# Minibinder design review: N5-carboxyaminoimidazole ribonucleotide mutase

The target was N5-carboxyaminoimidazole ribonucleotide mutase: MVISMKSEKPLVGIIMGSDSDLPVMKEAARILEEFGVPYEITIISAHRTPERAYEYAKKAEERGIEVIIAGAGGAAHLPGIIASLTVLPVIGVPIKSKALNGLDSLLSIVQMPSGIPVATVAIDNAKNAALLALRILGIKYPEIKEKLRRYMKDMKRKVEEKAKRLEEMGWERYLSE

The starting binder was: SLDEYEKEIKEEKEDFMNIVKVIMKKEGPDNPPANLLPEYMEKTYKQIVELIKKKMEEEAAKQ

Backbone model:
């Protein structure tokens, strides 16, 4: 899986255990692209490529990565394993599973021993994982912080515009557009 | 079925232990806090199995 590097070294690493996670995890990439933040996105299977998982965690900081977003479904250990091997902040995205609809994913990610923190978002909410990564980066990069302020202002404006359209059109016309 | 889920859990435990072996080879067997990962993995798997059993009992009771 080749990622777009935009000619800069990545600040955010997006990883997942299987390409089946990509429909969820691509939403984190879309947010980072919207903010102009360089990222990489790849598959790291702790099961099939355990040495690759180890090396990713150990080398990420020296490659310039400052935040890792790790998605996993089912009995999802990738985020905790990465977090055990790096000082970088790790954001876990639990992905919906068949057995428990992602509750198993969530439990596997959040239940790490003291000393192995994973900041965990809601099931399938890779968008919020990217927004949290941007808030972490915004502490260091004022231009990212300012883009976040505008993002929040735009969210408010968009909701107000939708509310006004609904009030003017009524629910039937609103749903038909 | 519970049997399918227990098979999946067994496979996930094996996968987890493979990466723990890699960590132990590279960092040493006493690398805290990573040396606590197997204990926490086992606790979580027991919770997952318990939740699946409860869900199946609730579905059977509806019939």
């Amino acid at each position: 899986m080749v990622i777009s590097m935009k000619s800069e070294k990545p600040l955010v690493g997006i990883i997942m255990g299987s390409d089946s996670d990509l429909p969820v995890m691509k939403e984190a990439a879309r947010i980072l692209e919207e903010f102009g933040v360089p990222y990489e996105i790849t598959i790291i299977s702790a099961h099939r490529t355990p040495e690759r998982a180890y090396e990713y965690a150990k080398k990420a900081e020296e490659r310039g990565i400052e935040v890792i977003i790790a998605g996993a479904g089912g009995a999802a250990h990738l985020p905790g394993i990465i977090a055990s091997l790096t000082v970088l902040p790790v954001i876990g995205v639990p992905i919906k599973s068949k057995a428990l609809n992602g509750l198993d994913s969530l439990l596997s990610i959040v239940q790490m021993p003291s000393g192995i923190p994973v900041a965990t978002v809601a099931i399938d909410n890779a968008k919020n994982a990217a927004l949290l990564a941007l808030r972490i980066l915004g502490i260091k990069y004022p231009e990212i912080k300012e883009k976040l302020r505008r993002y929040m202002k735009d969210m408010k404006r968009k909701v107000e515009e939708k509310a006004k359209r609904l009030e003017e059109m009524g629910w039937e016309r609103y749903l038909s557009e | 079925s519970l049997d399918e889920y227990e098979k999946e859990i067994k496979e996930e435990k094996e996968d987890f232990m493979n990466i723990v072996k890699v960590i132990m080879k590279k960092e040493g067997p006493d690398n805290p806090p990573a040396n606590l990962l197997p204990e926490y993995m086992e606790k979580t798997y027991k919770q997952i199995v318990e939740l699946i059993k409860k869900k199946m009992e609730e579905e059977a009771a509806k019939q």

All structures and binding effects described here were computed, not measured.

Round 1. Isoleucine in place of binder Asp15, alanine in place of Leu36 and valine in place of Leu51 looked in silico like a large downgrade. On the first helix, Asp15 had hydrogen-bonded to target His47; on the second, Leu36 and Leu51 had rested on target Pro113 and Leu100. The variant could not be placed reliably. Losing a polar bond while shortening hydrophobic side chains may have been too much, and the starting design remained the baseline.

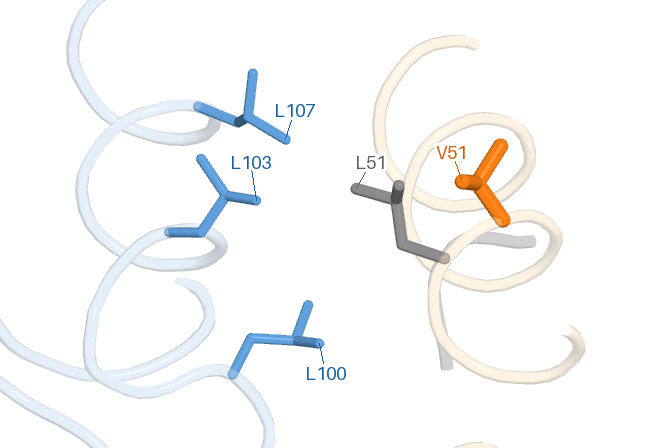
Valine in place of binder Leu51, overlaid on the earlier pose near target Leu100, Leu103 and Leu107, with the old side chain gray, the new one orange and target residues blue. In every panel, a dashed line is a polar contact in that particular model; the description keeps to bonds found in a majority of the models.

Round 2. The variant with arginine in place of binder Lys26, lysine in place of Leu37 and serine in place of Thr44 showed much poorer predicted binding. Lys26, on the first helix, had paired with target Glu55. On the second, Leu37 had touched target Pro113 and Ile116, and Thr44 had lain against target Leu107 and Ser108 while hydrogen-bonding to Gln111. No dependable pose emerged. Charge on a hydrophobic patch was a plausible cause, though not isolated.

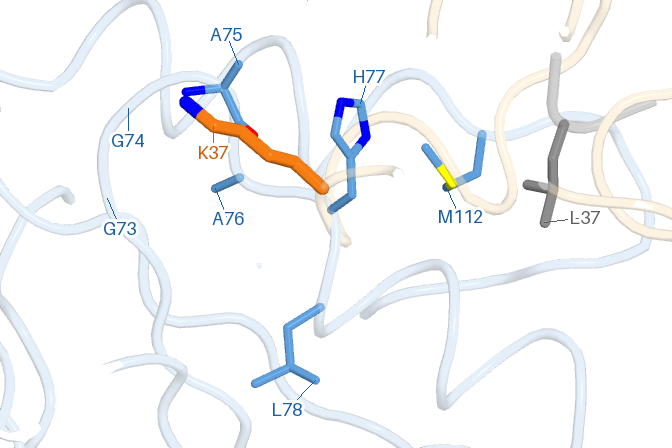
Lysine in place of binder Leu37, overlaid on the earlier pose near target His77, Leu78 and Met112.

Round 3. With isoleucine in place of binder Val22, arginine in place of Lys26 and glutamine in place of Glu27, predicted affinity fell sharply. These first-helix residues had all met target Tyr54, and Glu27 had formed a salt bridge with target Lys58, which neutral glutamine cannot reproduce. The pose became too uncertain to show which edit mattered.

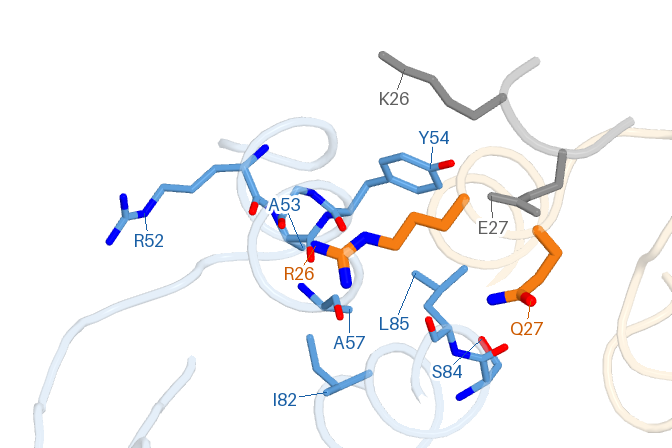
Arginine in place of binder Lys26 and glutamine in place of Glu27, overlaid on the earlier pose near target Tyr54 and Glu55.

Round 4. The model estimated that asparagine in place of binder Asp15, isoleucine in place of Tyr40 and glutamine in place of Tyr45 greatly diminished binding. On the second helix, Tyr40 had covered target Met112 and Pro113, while Tyr45 had touched target Ala75 and hydrogen-bonded to His77. Both rings went, along with the charge beside target His47, and no credible complex remained to separate their effects.

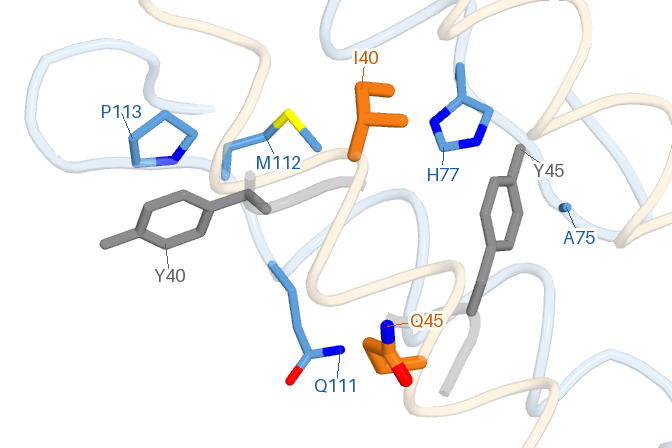
Glutamine in place of binder Tyr45 and isoleucine in place of Tyr40, overlaid on the earlier pose near target His77, Met112 and Pro113.

Round 5. The predicted binding call for alanine in place of binder Tyr40 was essentially no change. Alanine still touched target Pro113 but no longer reached Met112, and binder Leu37 slipped off Pro113. The ring therefore seemed dispensable in this background. The baseline was retained.

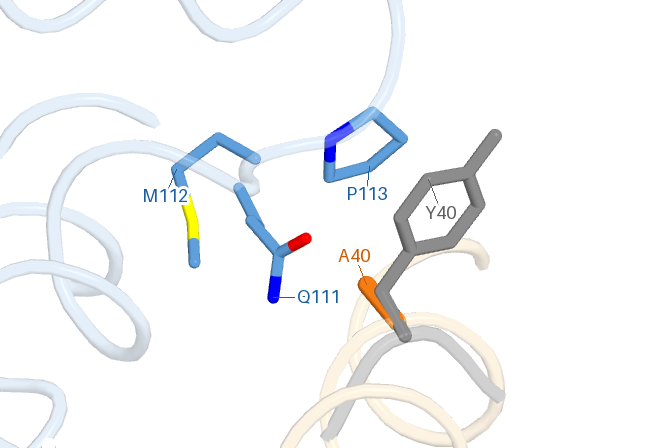
Alanine in place of binder Tyr40, beside target Gln111, Met112 and Pro113.

Round 6. Checked in silico, glutamine in place of binder Asp15 looked like a wash. It stayed against target His47 without the hydrogen bond, suggesting that neither that bond nor the charge was essential, and that their loss alone did not explain rounds 1 and 4. Aspartate stayed.

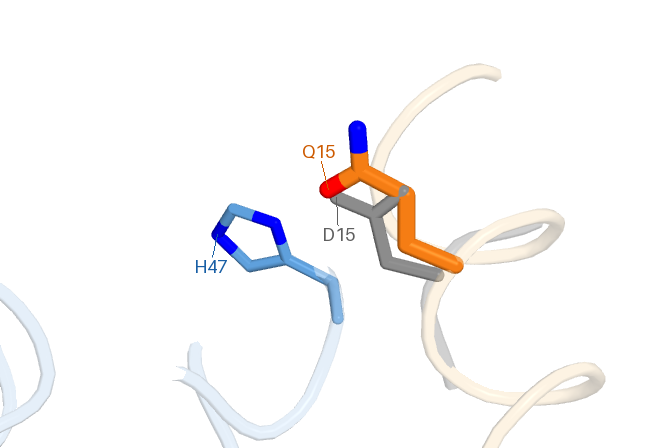
Glutamine in place of binder Asp15, beside target His47.

Round 7. The variant with glycine in place of binder Phe16, tryptophan in place of Tyr40 and isoleucine in place of Met41 showed far poorer predicted binding. Phe16, on the first helix, had lain against target His77 and Ile81, and Met41, on the second, had also touched His77. The model found no trustworthy pose. Glycine, which removes the ring and destabilizes helices, was the likeliest culprit, although it was not tested alone.

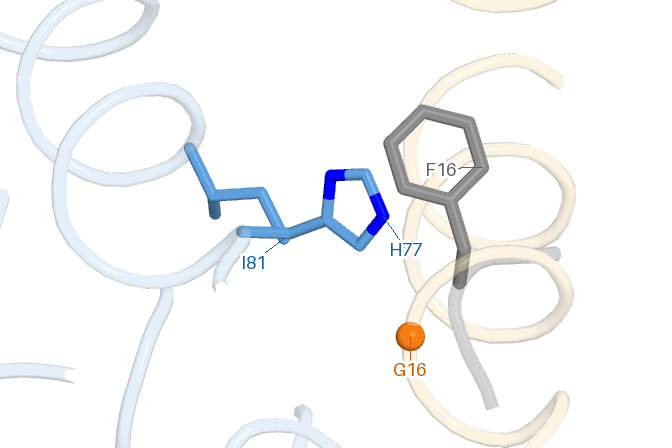
Glycine in place of binder Phe16, overlaid on the earlier pose near target His77 and Ile81.

Round 8. With tryptophan in place of binder Glu12, predicted affinity held about steady. This first-helix position had touched target Ala75. The larger ring also reached Gly74, and binder Leu51 picked up target Leu103. Bulk was evidently tolerated at this loop but brought no clear benefit, so the edit was dropped.

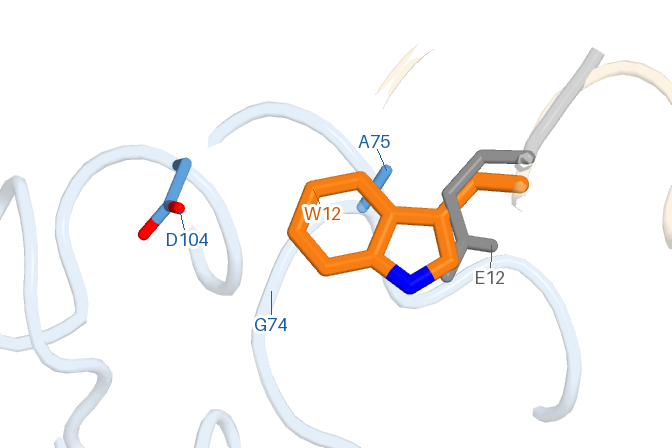
Tryptophan in place of binder Glu12, beside target Gly74, Ala75 and Asp104.

Round 9. The model estimated that glutamine in place of binder Glu12, tyrosine in place of Phe16 and tryptophan in place of Tyr40 boosted binding. Gln12 touched target Gly74 and hydrogen-bonded to the Ala75 backbone. Tyr16 kept target His77 and Ile81 and added Ala46, Ala75 and Leu78, while Trp40 covered Met112 and Pro113 as tyrosine had. A closer fit of the first helix may have explained the gain, but this round could not divide the credit. All three edits entered the baseline.

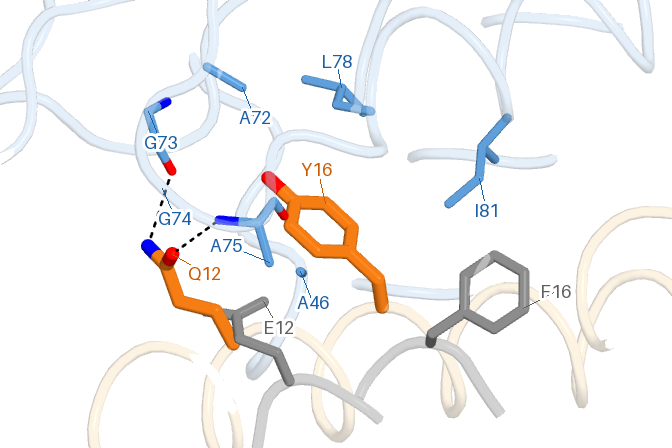
Tyrosine in place of binder Phe16 and glutamine in place of Glu12, beside target Ala46, Gly74, Ala75, Leu78 and Ile81.

Round 10. The predicted binding call for valine in place of binder Leu36, asparagine in place of Met41 and methionine in place of Leu51 was a loss. Val36 held on to target Pro113, and Met51 extended beyond target Leu100 to Leu103 and Leu107. However, Asn41 only grazed target His77, and binder Tyr16 lost target Ala46 and Ala75. A short polar residue at 41 may have outweighed the added packing. None of the edits was kept.

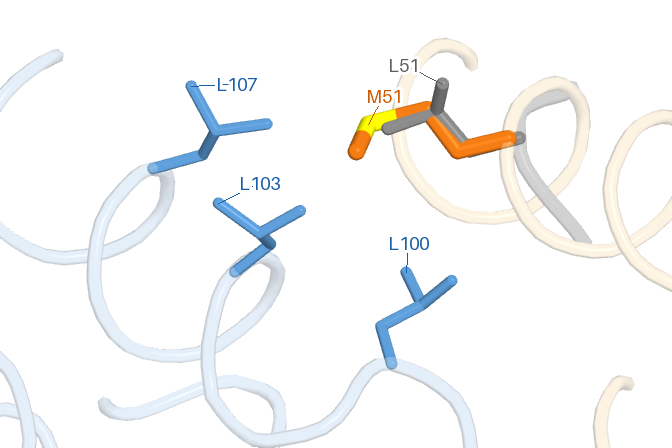
Methionine in place of binder Leu51, beside target Leu100, Leu103 and Leu107.

Round 11. Checked in silico, glutamate back in place of binder Gln12 looked like a downgrade. It touched target Ala75 without the backbone hydrogen bond, and binder Tyr16 again lost target Ala46. This reversal showed that glutamine contributed in this background, perhaps because its amide can donate a hydrogen bond and a carboxylate cannot.

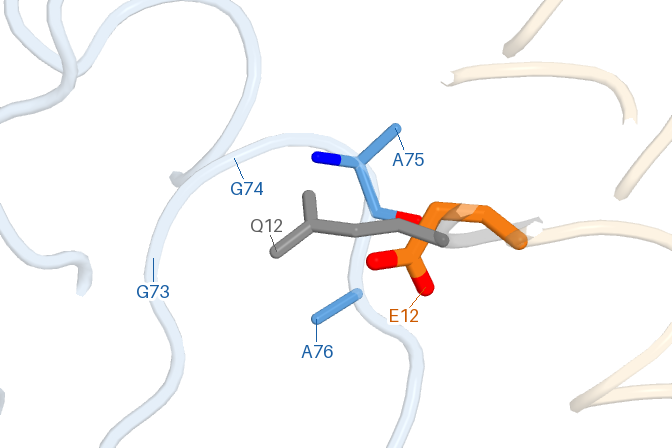
Glutamate in place of binder Gln12, beside the target loop from Gly73 to Ala76.

Round 12. The variant with phenylalanine in place of binder Tyr5, arginine in place of Lys13 and histidine in place of Asp15 showed much poorer predicted binding. Along the first helix, Tyr5 had rested on target Lys98 and Ala99, Lys13 had scarcely reached target Ala75, and Asp15 had met target Ala46 and His47. Without a reliable pose, the contacts could not explain the drop.

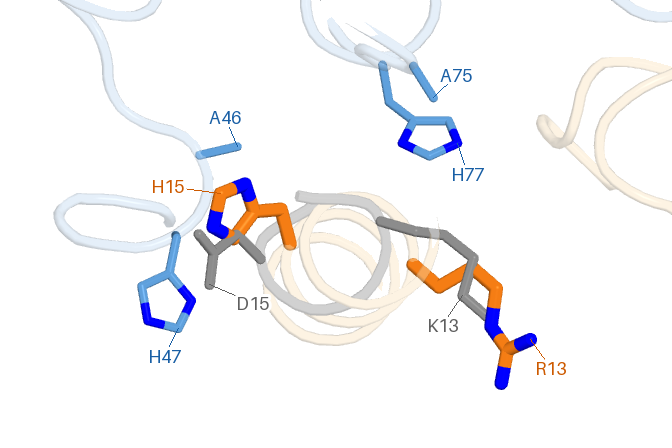
Histidine in place of binder Asp15 and arginine in place of Lys13, overlaid on the earlier pose near target Ala46, His47, Ala75 and His77.

Round 13. With histidine in place of binder Gln12, predicted affinity fell. Histidine touched target Ala75 and Ala76 but made no backbone hydrogen bond, and binder Tyr16 lost target Ala46, Ala75 and Leu78. Since tryptophan had been tolerated earlier, size seemed a less likely cause than the loss of a flexible, well-placed amide. Glutamine stayed.

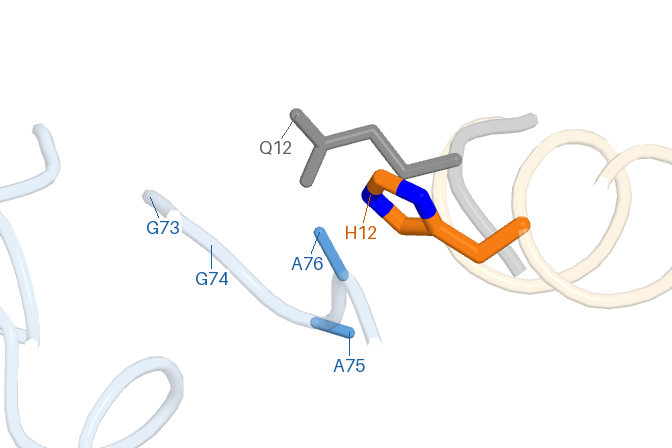
Histidine in place of binder Gln12, beside the target loop from Gly73 to Ala76.

Round 14. The model estimated that proline in place of binder Leu37 greatly diminished binding. Leucine had lain against target Ile81 and Ile116, whereas proline made no lasting contact, and binder Gln12 lost its backbone bond to target Ala75. Proline probably both vacated a hydrophobic patch and strained the second helix, so it was discarded.

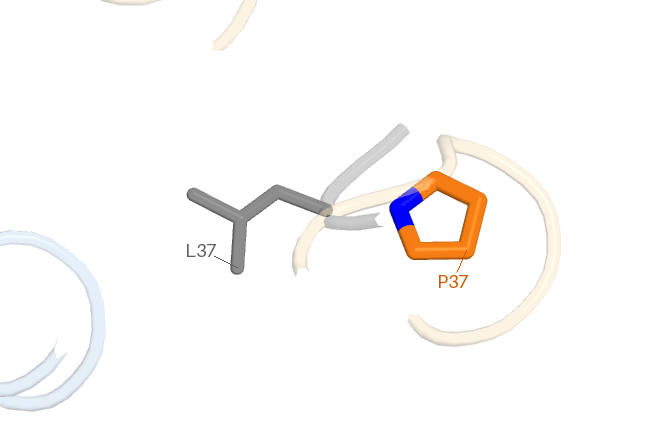
Proline in place of binder Leu37, with the old binder overlaid on the new pose and no target residue close enough to draw.

Round 15. The predicted binding call for isoleucine in place of binder Thr44 was a large loss. Isoleucine touched target Ser108 and Gln111 but gave up the hydrogen bond to Gln111 and the packing on His77 and Leu107. The site appeared to suit a compact side chain with a hydroxyl, and threonine stayed.

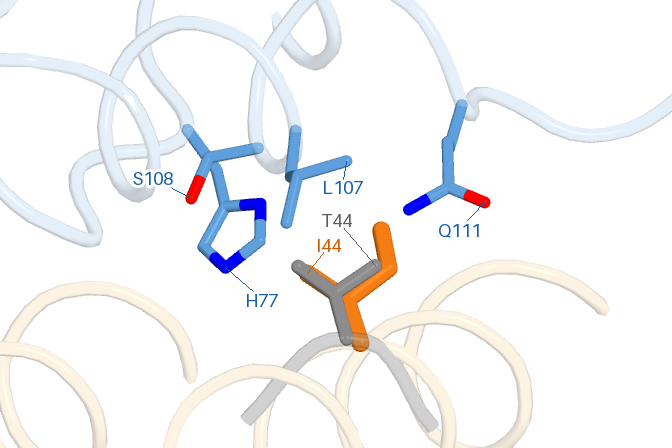
Isoleucine in place of binder Thr44, beside target His77, Leu107, Ser108 and Gln111.

Round 16. Checked in silico, isoleucine in place of binder Met41 looked like an upgrade. It touched target His77 as methionine had, so the local contact did not explain the gain. Elsewhere, binder Tyr5 hydrogen-bonded to target Asp104 and binder Glu8 paired with target Lys98. The stiffer side chain may have seated the helices better. The edit was kept, and its result pointed further toward glycine as the problem in round 7.

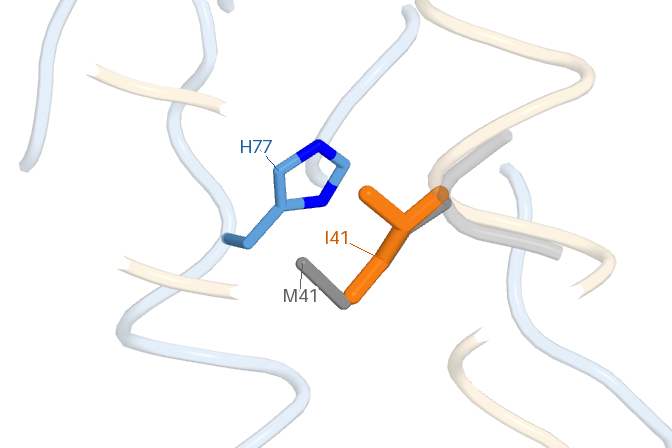
Isoleucine in place of binder Met41, beside target His77.

The best design carried Gln12, Tyr16, Trp40 and Ile41, and was predicted to bind far better than the start, with a confidently modelled interface: SLDEYEKEIKEQKEDYMNIVKVIMKKEGPDNPPANLLPEWIEKTYKQIVELIKKKMEEEAAKQ

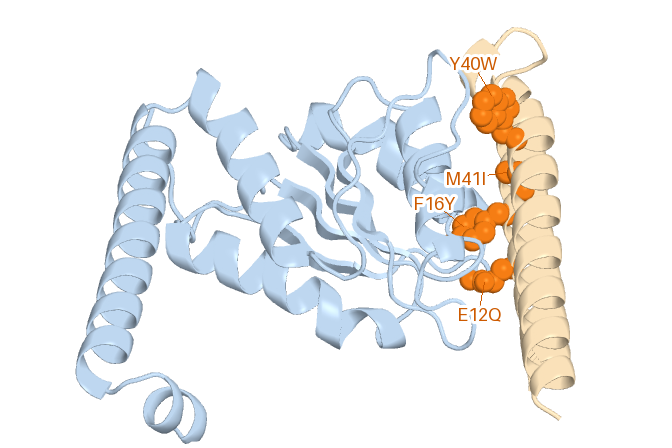
The final complex, with the target pale blue, the binder pale orange and the side chains that differ from the start as orange spheres.

On the binder's first helix, the predictions favored glutamine at 12, bonded to the backbone of target Gly73 and Ala75, and an aromatic residue at 16 against target His77, Leu78 and Ile81. On the second, they favored leucine at 37 against target Ile81 and Ile116, isoleucine at 41 beside target His77, and threonine at 44 bonded to target Gln111. Binder positions 15 and 40 were more forgiving, accepting glutamine and alanine respectively in the starting background.

The predictions argued against proline at binder position 37, isoleucine at 44, and glutamate or histidine in place of Gln12. Glycine at 16, lysine at 37, asparagine at 41 and loss of the charge at 27 were also suspect, but appeared only alongside other edits.